# A nanobody against Sel1 from Stappiaceae

Sel1, the target: MARYEVHSEELAGFGESQMSADILFQMGLDSACGRNGFTDLVTAHKWFNIAALKGNKAAVQYRKEISDEMTREEIAEAQRSAREWLSMH

The starting nanobody, numbered sequentially along the chain: QVQLQESGGGLVQAGGSLRLSCAASGRTSSILTTGWFRQAPGKEREFVAAILWKSGITNYADSVKGRFTISRDNAKNTVYLQMNSLKPEDTAVYYCAAVATSYSGGRTRYWGQGTQVTVSS

Here is the predicted structure of the unmutated complex.
């Protein structure tokens, strides 16, 4: 029952890593821009921070831009929440 | 306290264009985000587009990407939705919504009254 799975796993891992960063960036946009009818800049900053770490370059700039609309306490909470999320994933 | 006034709705042929406006008044300096939602008969209200007031970052529902453009005019405290290549499935009541900070530091969402957009075949 040996199957040729290397290409699938490589493609899934490769595609999953890049899609993960882009998906996280979209989650940041959804949080910032009221997709569910609310604006949550703390959650948006969290997702942009994680997306940036995973290679999404737009997230770096967007994180900076929304930071200008956040308090220091909100930014600290977003950073803490991002570290917590990363420790579990 | 933010008040939102929509305008620009109407009847249009498929393939046509409309521009919706949402003028904000009151505590406009507290606005974080303004956007558009729509509700067709028998369906739940759905997100269309939104823009962050200060940064100008935009977000769009997949069903309208490439056809609709949200923009703002800071001097007029007004947000626009340019709707191109309209389809019958775009028929809905379009609501302007804004999210603003309250005096207590929380966030409050405000809705306009809605404007009807009807796209005929």

All structures and changes in binding described here were computed, and none was checked by experiment.

## CDR2 and the target's helices

The first round combined K54S, T58N and N59Q, and predicted binding fell far below that of the starting design. The binder's Asn59 had hydrogen-bonded to the target's Gln26 and Asp30 while resting against Leu29 and Cys33. Its CDR2 neighbours did less, with Lys54 touching target Glu69 and Thr58 only grazing the surface. The variant could not be placed reliably, perhaps because glutamine's extra carbon pushed the amide out of register.

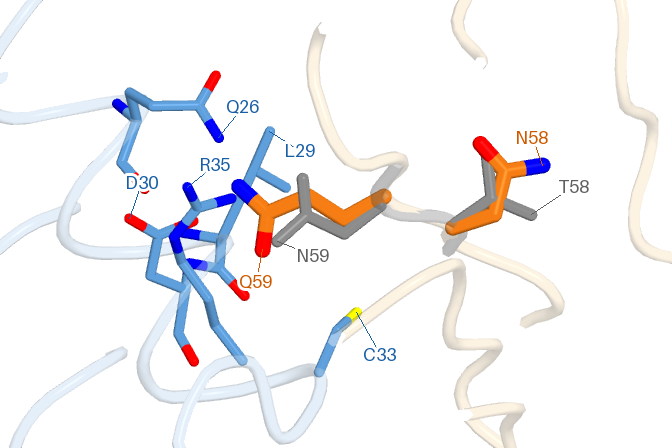
N59Q and T58N are overlaid on the earlier pose near target Gln26 and Asp30, with old side chains gray, new ones orange and target residues blue. These views use one predicted model apiece and draw its polar contacts as dashes; some don't hold up in repeat predictions, and the text doesn't count them.

For S55G, N59S and R109Y, the computed verdict was strongly unfavorable, with no dependable pose. Binder Ser55 had bonded to target Glu69 through its backbone, which glycine retains. The likelier costs were a serine too short to replace Asn59 and the loss of Arg109, in CDR3, which had hydrogen-bonded to the backbone of target Asn36 and Gly37.

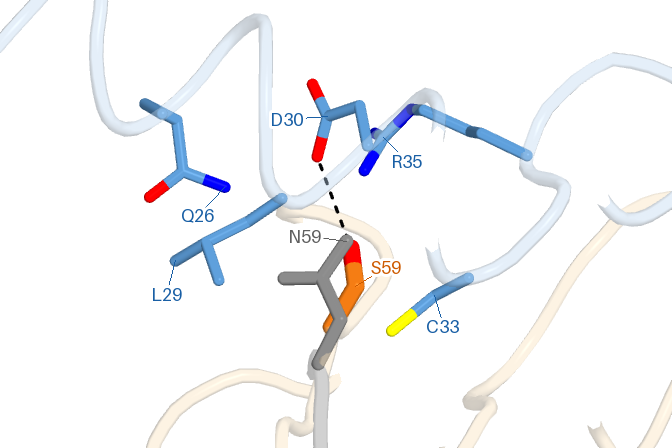
N59S is shown beside target Gln26, Leu29 and Asp30.

## CDR1 and its neighbours around Cys33 and Thr39

In the model, T33P, T58S and V99L left the nanobody much worse at binding, and its position became uncertain. The binder's Thr33, in CDR1, had touched target Cys33 and hydrogen-bonded to Thr39, which its CDR3 residue Val99 also contacted. Proline cannot donate a hydrogen bond and restricts the backbone, making it a reasonable suspect.

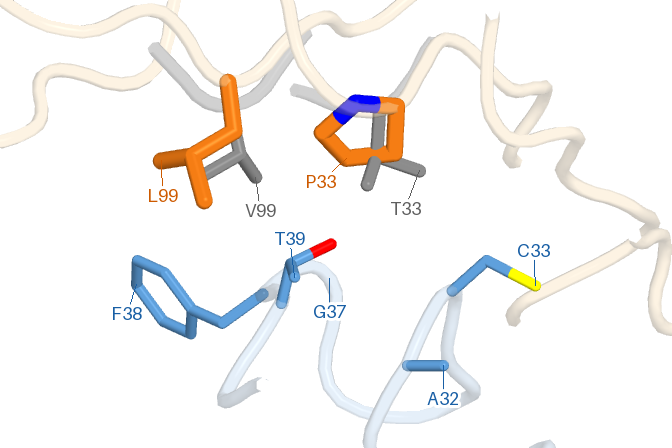
V99L and T33P are shown near target Cys33, Phe38 and Thr39.

L52F, K54H and N59Y were predicted to lower affinity sharply. Binder Leu52, in CDR2, had lain against the target's Ala32 and Cys33, next to the patch held by Asn59. No trustworthy complex emerged, and aromatic rings may simply have been too bulky for these spots against the helix.

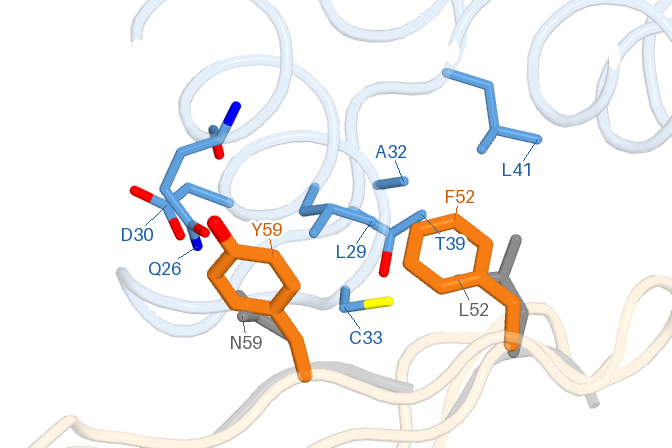
N59Y and L52F are overlaid on the earlier pose near target Asp30, Ala32 and Cys33.

The variant carrying T33D and R109L was computed to bind far less favorably than the starting design, with no settled orientation. Aspartate put a charge where binder Thr33 had met target Cys33 and Thr39, while leucine could not make Arg109's bonds to the target backbone. This round could not separate the two effects.

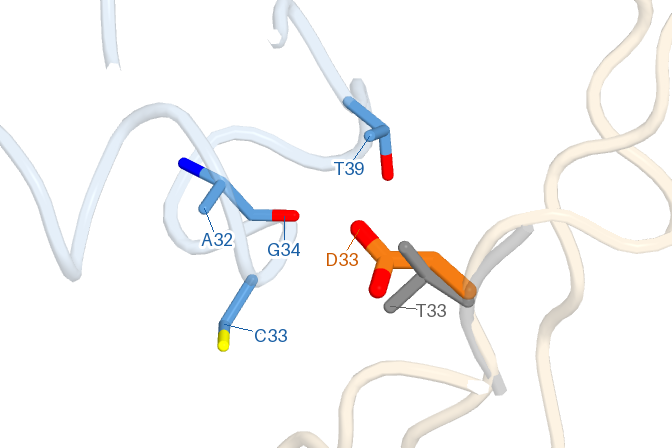
T33D is overlaid on the earlier pose near target Cys33 and Thr39.

With L32F, T33H and K54R, the prediction was that binding went down. Binder Leu32 and Thr33 had both contacted target Thr39, and adjacent rings may have crowded it. Arginine preserved the positive charge near target Glu69, but the pose was too uncertain to show whether that mattered.

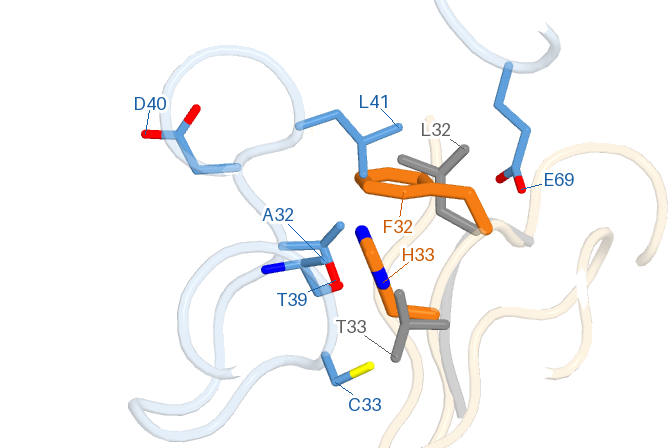
T33H and L32F are overlaid on the earlier pose near target Cys33, Thr39 and Leu41.

## CDR3 and the loop from Asn36 to Thr39

The computed effect of T33L with R109E was unfavorable, and the binder found no convincing position. Leucine removed the hydroxyl with which binder Thr33 could bond to target Thr39. Glutamate, unlike Arg109, could not donate hydrogen bonds to backbone carbonyls in the target's loop.

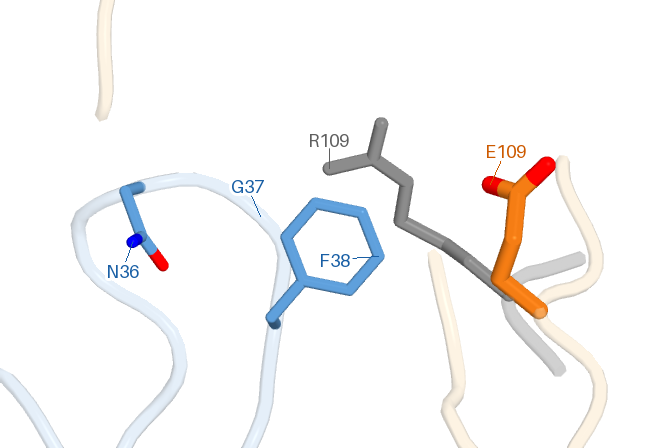
R109E is overlaid on the earlier pose beside target Asn36, Gly37 and Phe38.

L32I, V99D and R109L appeared, in the model, to make a much better binder, and this became the best design so far. Binder Ile32 kept the contact with target Thr39. Asp99 hydrogen-bonded to the backbone of Thr39, which valine's side chain could not do, and touched target Phe38. Leu109 gave up arginine's hydrogen bonds but lay against target Gly37 and Phe38, while binder Leu52 picked up target Leu41.

I would read this as a better fit to the loop, with a polar group for its backbone and a hydrophobic one for its ring. R109L had also appeared in the losing variant with T33D, so its companions evidently mattered.

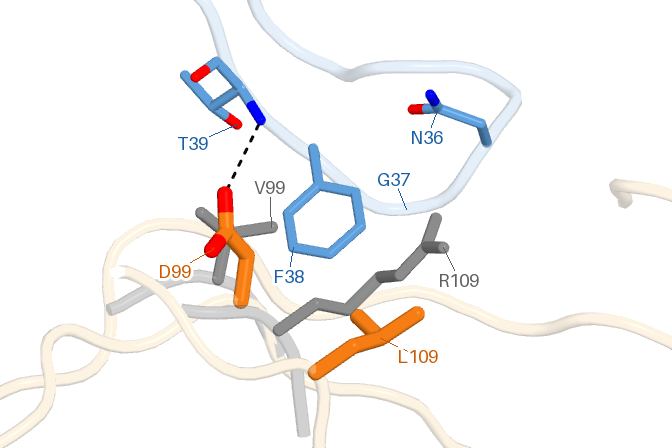
R109L and V99D are shown against target Gly37, Phe38 and Thr39.

On that new background, N59M and L109P were expected to cost a great deal of affinity. Methionine lacked the amide that binder Asn59 offered target Gln26 and Asp30, and proline probably could not cover target Phe38 as Leu109 had. No reliable pose was obtained.

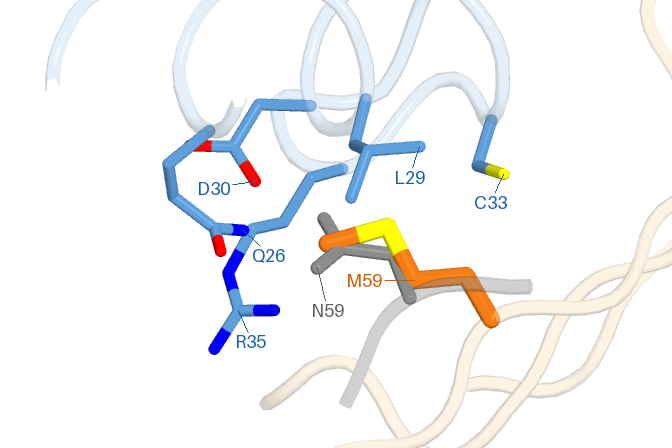
N59M is shown beside target Gln26, Leu29 and Asp30.

## Binder position 33 and the rest of the loop-facing surface

The variant with T33N and S55A was predicted to bind more favorably than the best design so far, and replaced it. Binder Asn33 kept threonine's hydrogen bond to target Thr39 and added one to the backbone of Gly37, plausibly because an amide reaches further than a hydroxyl. Ala55 bonded to target Glu69 through its backbone, so serine's hydroxyl seemed dispensable. Binder Leu52 lost its contact with target Leu41.

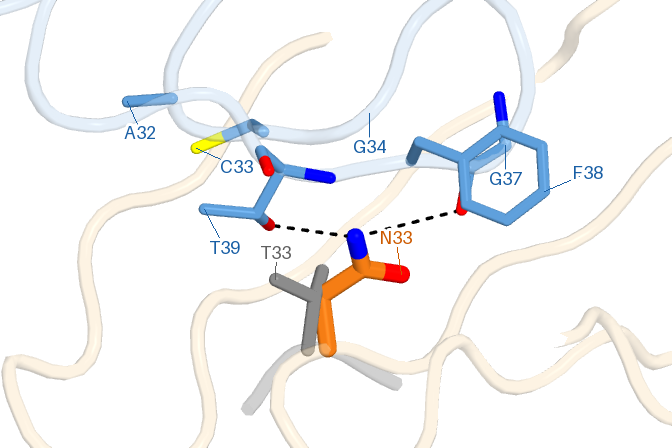
T33N is shown near target Gly37 and Thr39.

For I32Y, N33P and L109E, predicted binding dropped steeply. None of the new side chains held a lasting contact, whereas their predecessors had engaged target Gly37, Phe38 and Thr39. Binder Phe37, in the framework, also lost target Gly37, and Leu52 lost a contact it had been making with Thr39, suggesting that the hold on the whole loop had slipped.

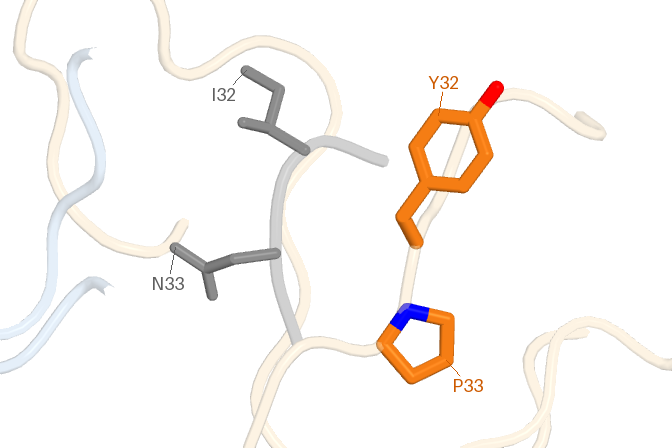
N33P and I32Y are shown with the old binder overlaid on the new pose, with no target residue close enough to draw.

N33P with D99V was judged highly unfavorable in the calculations, which left the binder's placement unresolved. Neither side chain could replace the hydrogen bonds from binder Asn33 and Asp99 to target Gly37 and Thr39. Valine had served at position 99 in the starting design, but with threonine at 33.

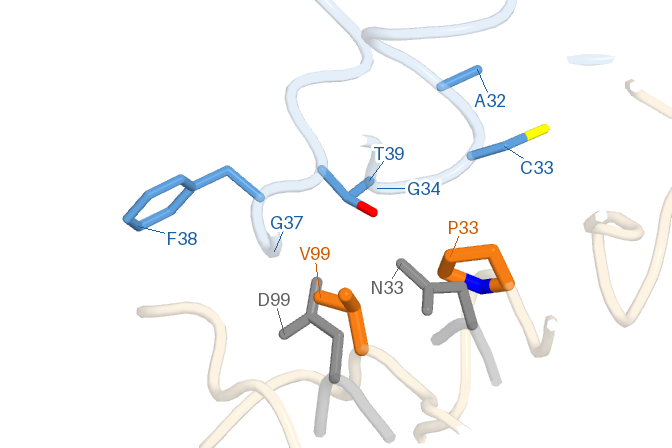
N33P and D99V are shown near target Gly37, Phe38 and Thr39.

As modelled, R107L and L109D left the nanobody far poorer at binding. In CDR3, Arg107 had hydrogen-bonded to the backbone of target Thr39; leucine merely brushed Gly37. Asp109 made no stable contact, consistent with a charge being a poor substitute for leucine beside target Phe38.

The interface also shifted. Binder Asn33 traded its bond to target Gly37 for one to the backbone of Ala32, and Asp99 gained a bond to target Thr39, while binder Phe37 and Leu52 lost their loop contacts. New hydrogen bonds did not guarantee a better prediction.

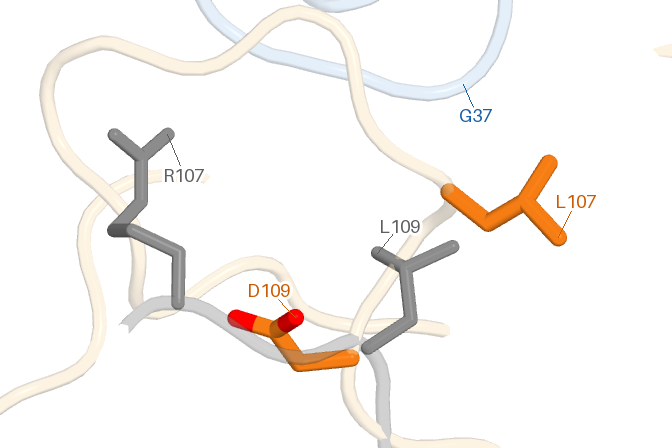
R107L and L109D are shown near target Gly37, with the old binder overlaid on the new pose.

## Across the helices and the loop

A50S, I57L and R107S were predicted to weaken affinity greatly, and gave no credible pose. In CDR2, Ala50 had touched target Cys33, and Ile57 had contacted Cys33 and Tyr62. Added polarity and altered branching may have spoiled that nonpolar fit, while serine was probably too short to reach target Thr39 as binder Arg107 had.

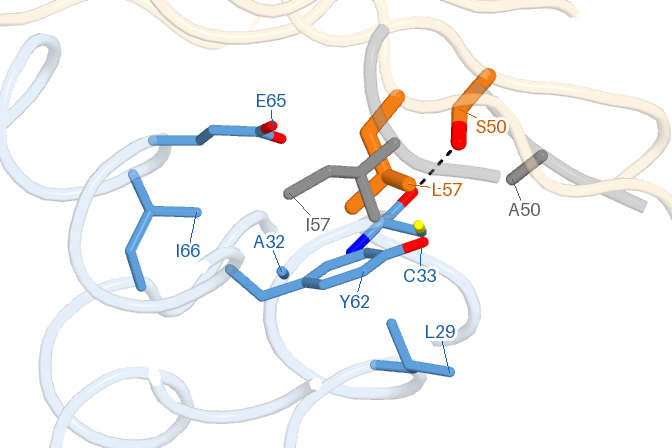
I57L and A50S are shown near target Cys33 and Tyr62.

The N33R and D99Y variant was expected, from simulation, to bind much less favorably than the best design so far. Both new side chains can form hydrogen bonds, but they are far larger than the ones that had reached target Gly37 and Thr39. Crowding seems likely, although the pose was too doubtful to tell.

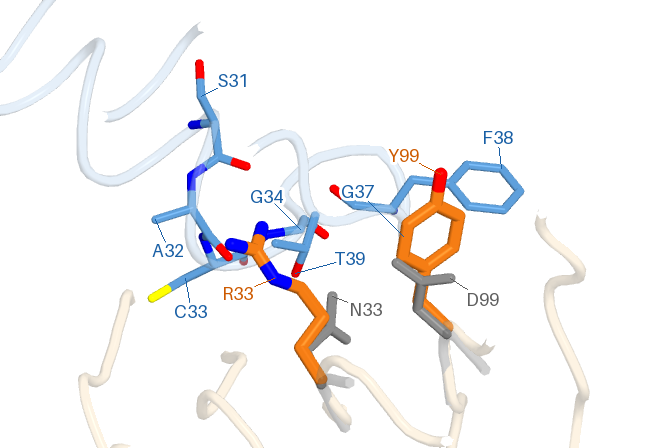
N33R and D99Y are overlaid on the earlier pose near target Gly37, Phe38 and Thr39.

With N33Y, K54G and L109I, computed binding was again far down, without a well-defined complex. Tyrosine replaced the binder's compact amide at the target loop, glycine removed the side chain touching target Glu69, and isoleucine changed the shape presented to target Phe38. Any of these could have contributed.

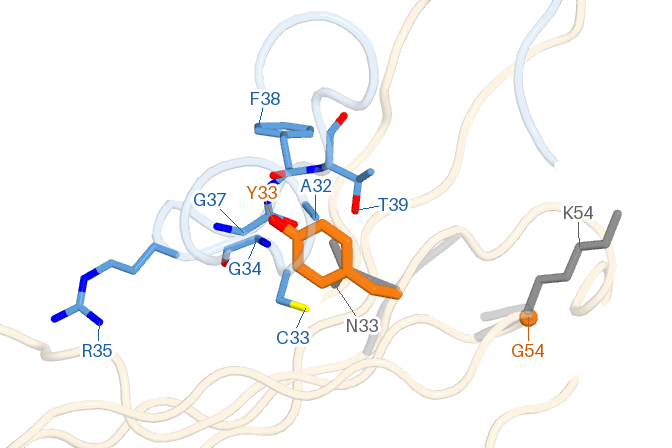
N33Y and K54G are overlaid on the earlier pose, with target Cys33, Gly37 and Thr39 drawn.

The prediction for L52V, I57L and T58S was markedly unfavorable, conservative as these CDR2 mutations were. Binder Leu52 had been touching target Thr39, Ile57 had met Cys33 and Tyr62, and Thr58 was peripheral. With no secure pose, the contacts did not explain so large a drop.

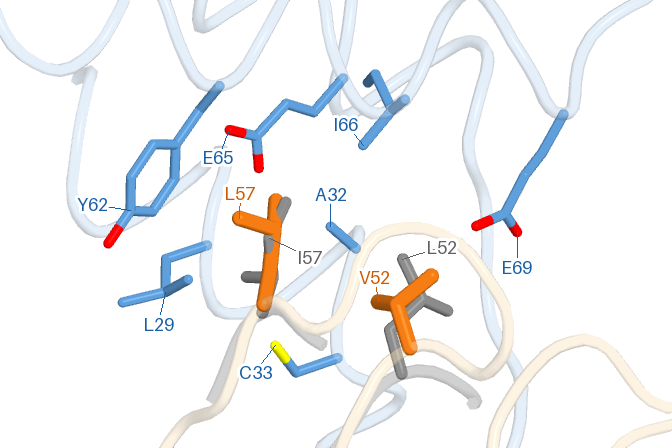
I57L and L52V are shown near target Ala32, Cys33 and Tyr62.

Y103P, R107Q and T108K, all in CDR3, improved predicted binding and were carried forward. Binder Gln107 kept arginine's hydrogen bond to the backbone of target Thr39 and added contact with Phe38. Position 103 had no persistent contact before or after, and 108 still only skimmed target Phe38. Glutamine was the visible gain, though proline might also have helped by stiffening CDR3.

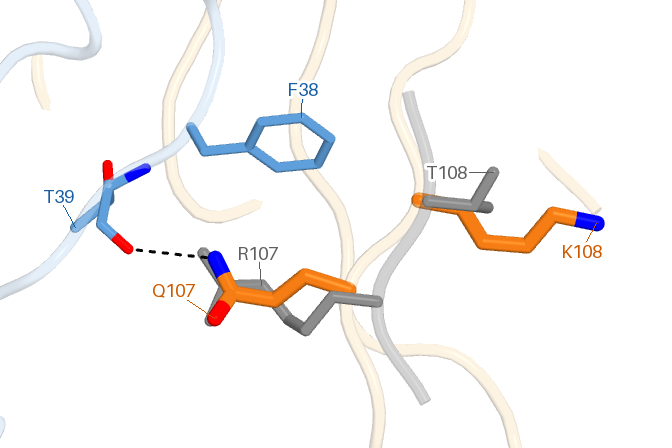
R107Q and T108K are shown beside target Phe38 and Thr39.

A50F and L109E were expected to reduce affinity severely, and were not kept. Phenylalanine probably overfilled the space between binder Ala50 and target Cys33, and glutamate replaced the hydrophobic contact with target Gly37 and Phe38. The model could not position this variant with any certainty.

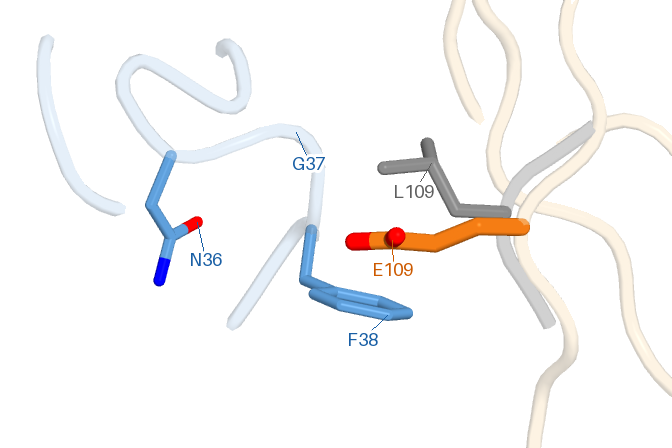
L109E is overlaid on the earlier pose beside target Asn36, Gly37 and Phe38.

## What Sel1 wants from a binder

The best design overall carried L32I, T33N, S55A, V99D, Y103P, R107Q, T108K and R109L. It was predicted to bind far better than the start, through a confidently modelled interface.

Its sequence: QVQLQESGGGLVQAGGSLRLSCAASGRTSSIINTGWFRQAPGKEREFVAAILWKAGITNYADSVKGRFTISRDNAKNTVYLQMNSLKPEDTAVYYCAADATSPSGGQKLYWGQGTQVTVSS

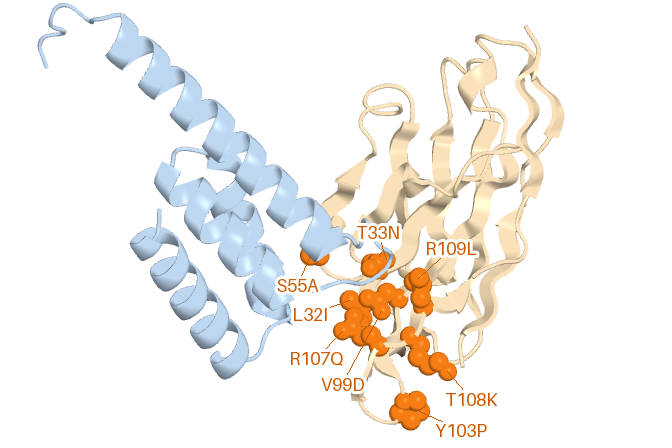
The final complex is shown with the target pale blue, the binder pale orange and the side chains that differ from the start as orange spheres.

At the target's loop, the predictions favored modestly sized polar groups that reach the backbone: binder Asn33 for Gly37, and Asp99 and Gln107 for Thr39. Hydrophobic side chains surrounded them, with binder Leu109 against target Gly37 and Phe38, Ile32 against Thr39, and the framework's Phe37 and Phe47 against Arg35.

At the helices, the predictions favored keeping binder Asn59 for target Gln26 and Asp30, along with a small Ala50 and aliphatic Leu52 and Ile57 over target Ala32, Cys33 and Tyr62. Binder Lys54 and the backbone of residue 55 met target Glu69.

The variants that fared worse suggest avoiding proline, charge or bulk at binder position 33, acids at 109, rings at 32, 50 and 52, and replacement of Asn59. Every mutation was tested alongside others, so these are preferences inferred from combinations.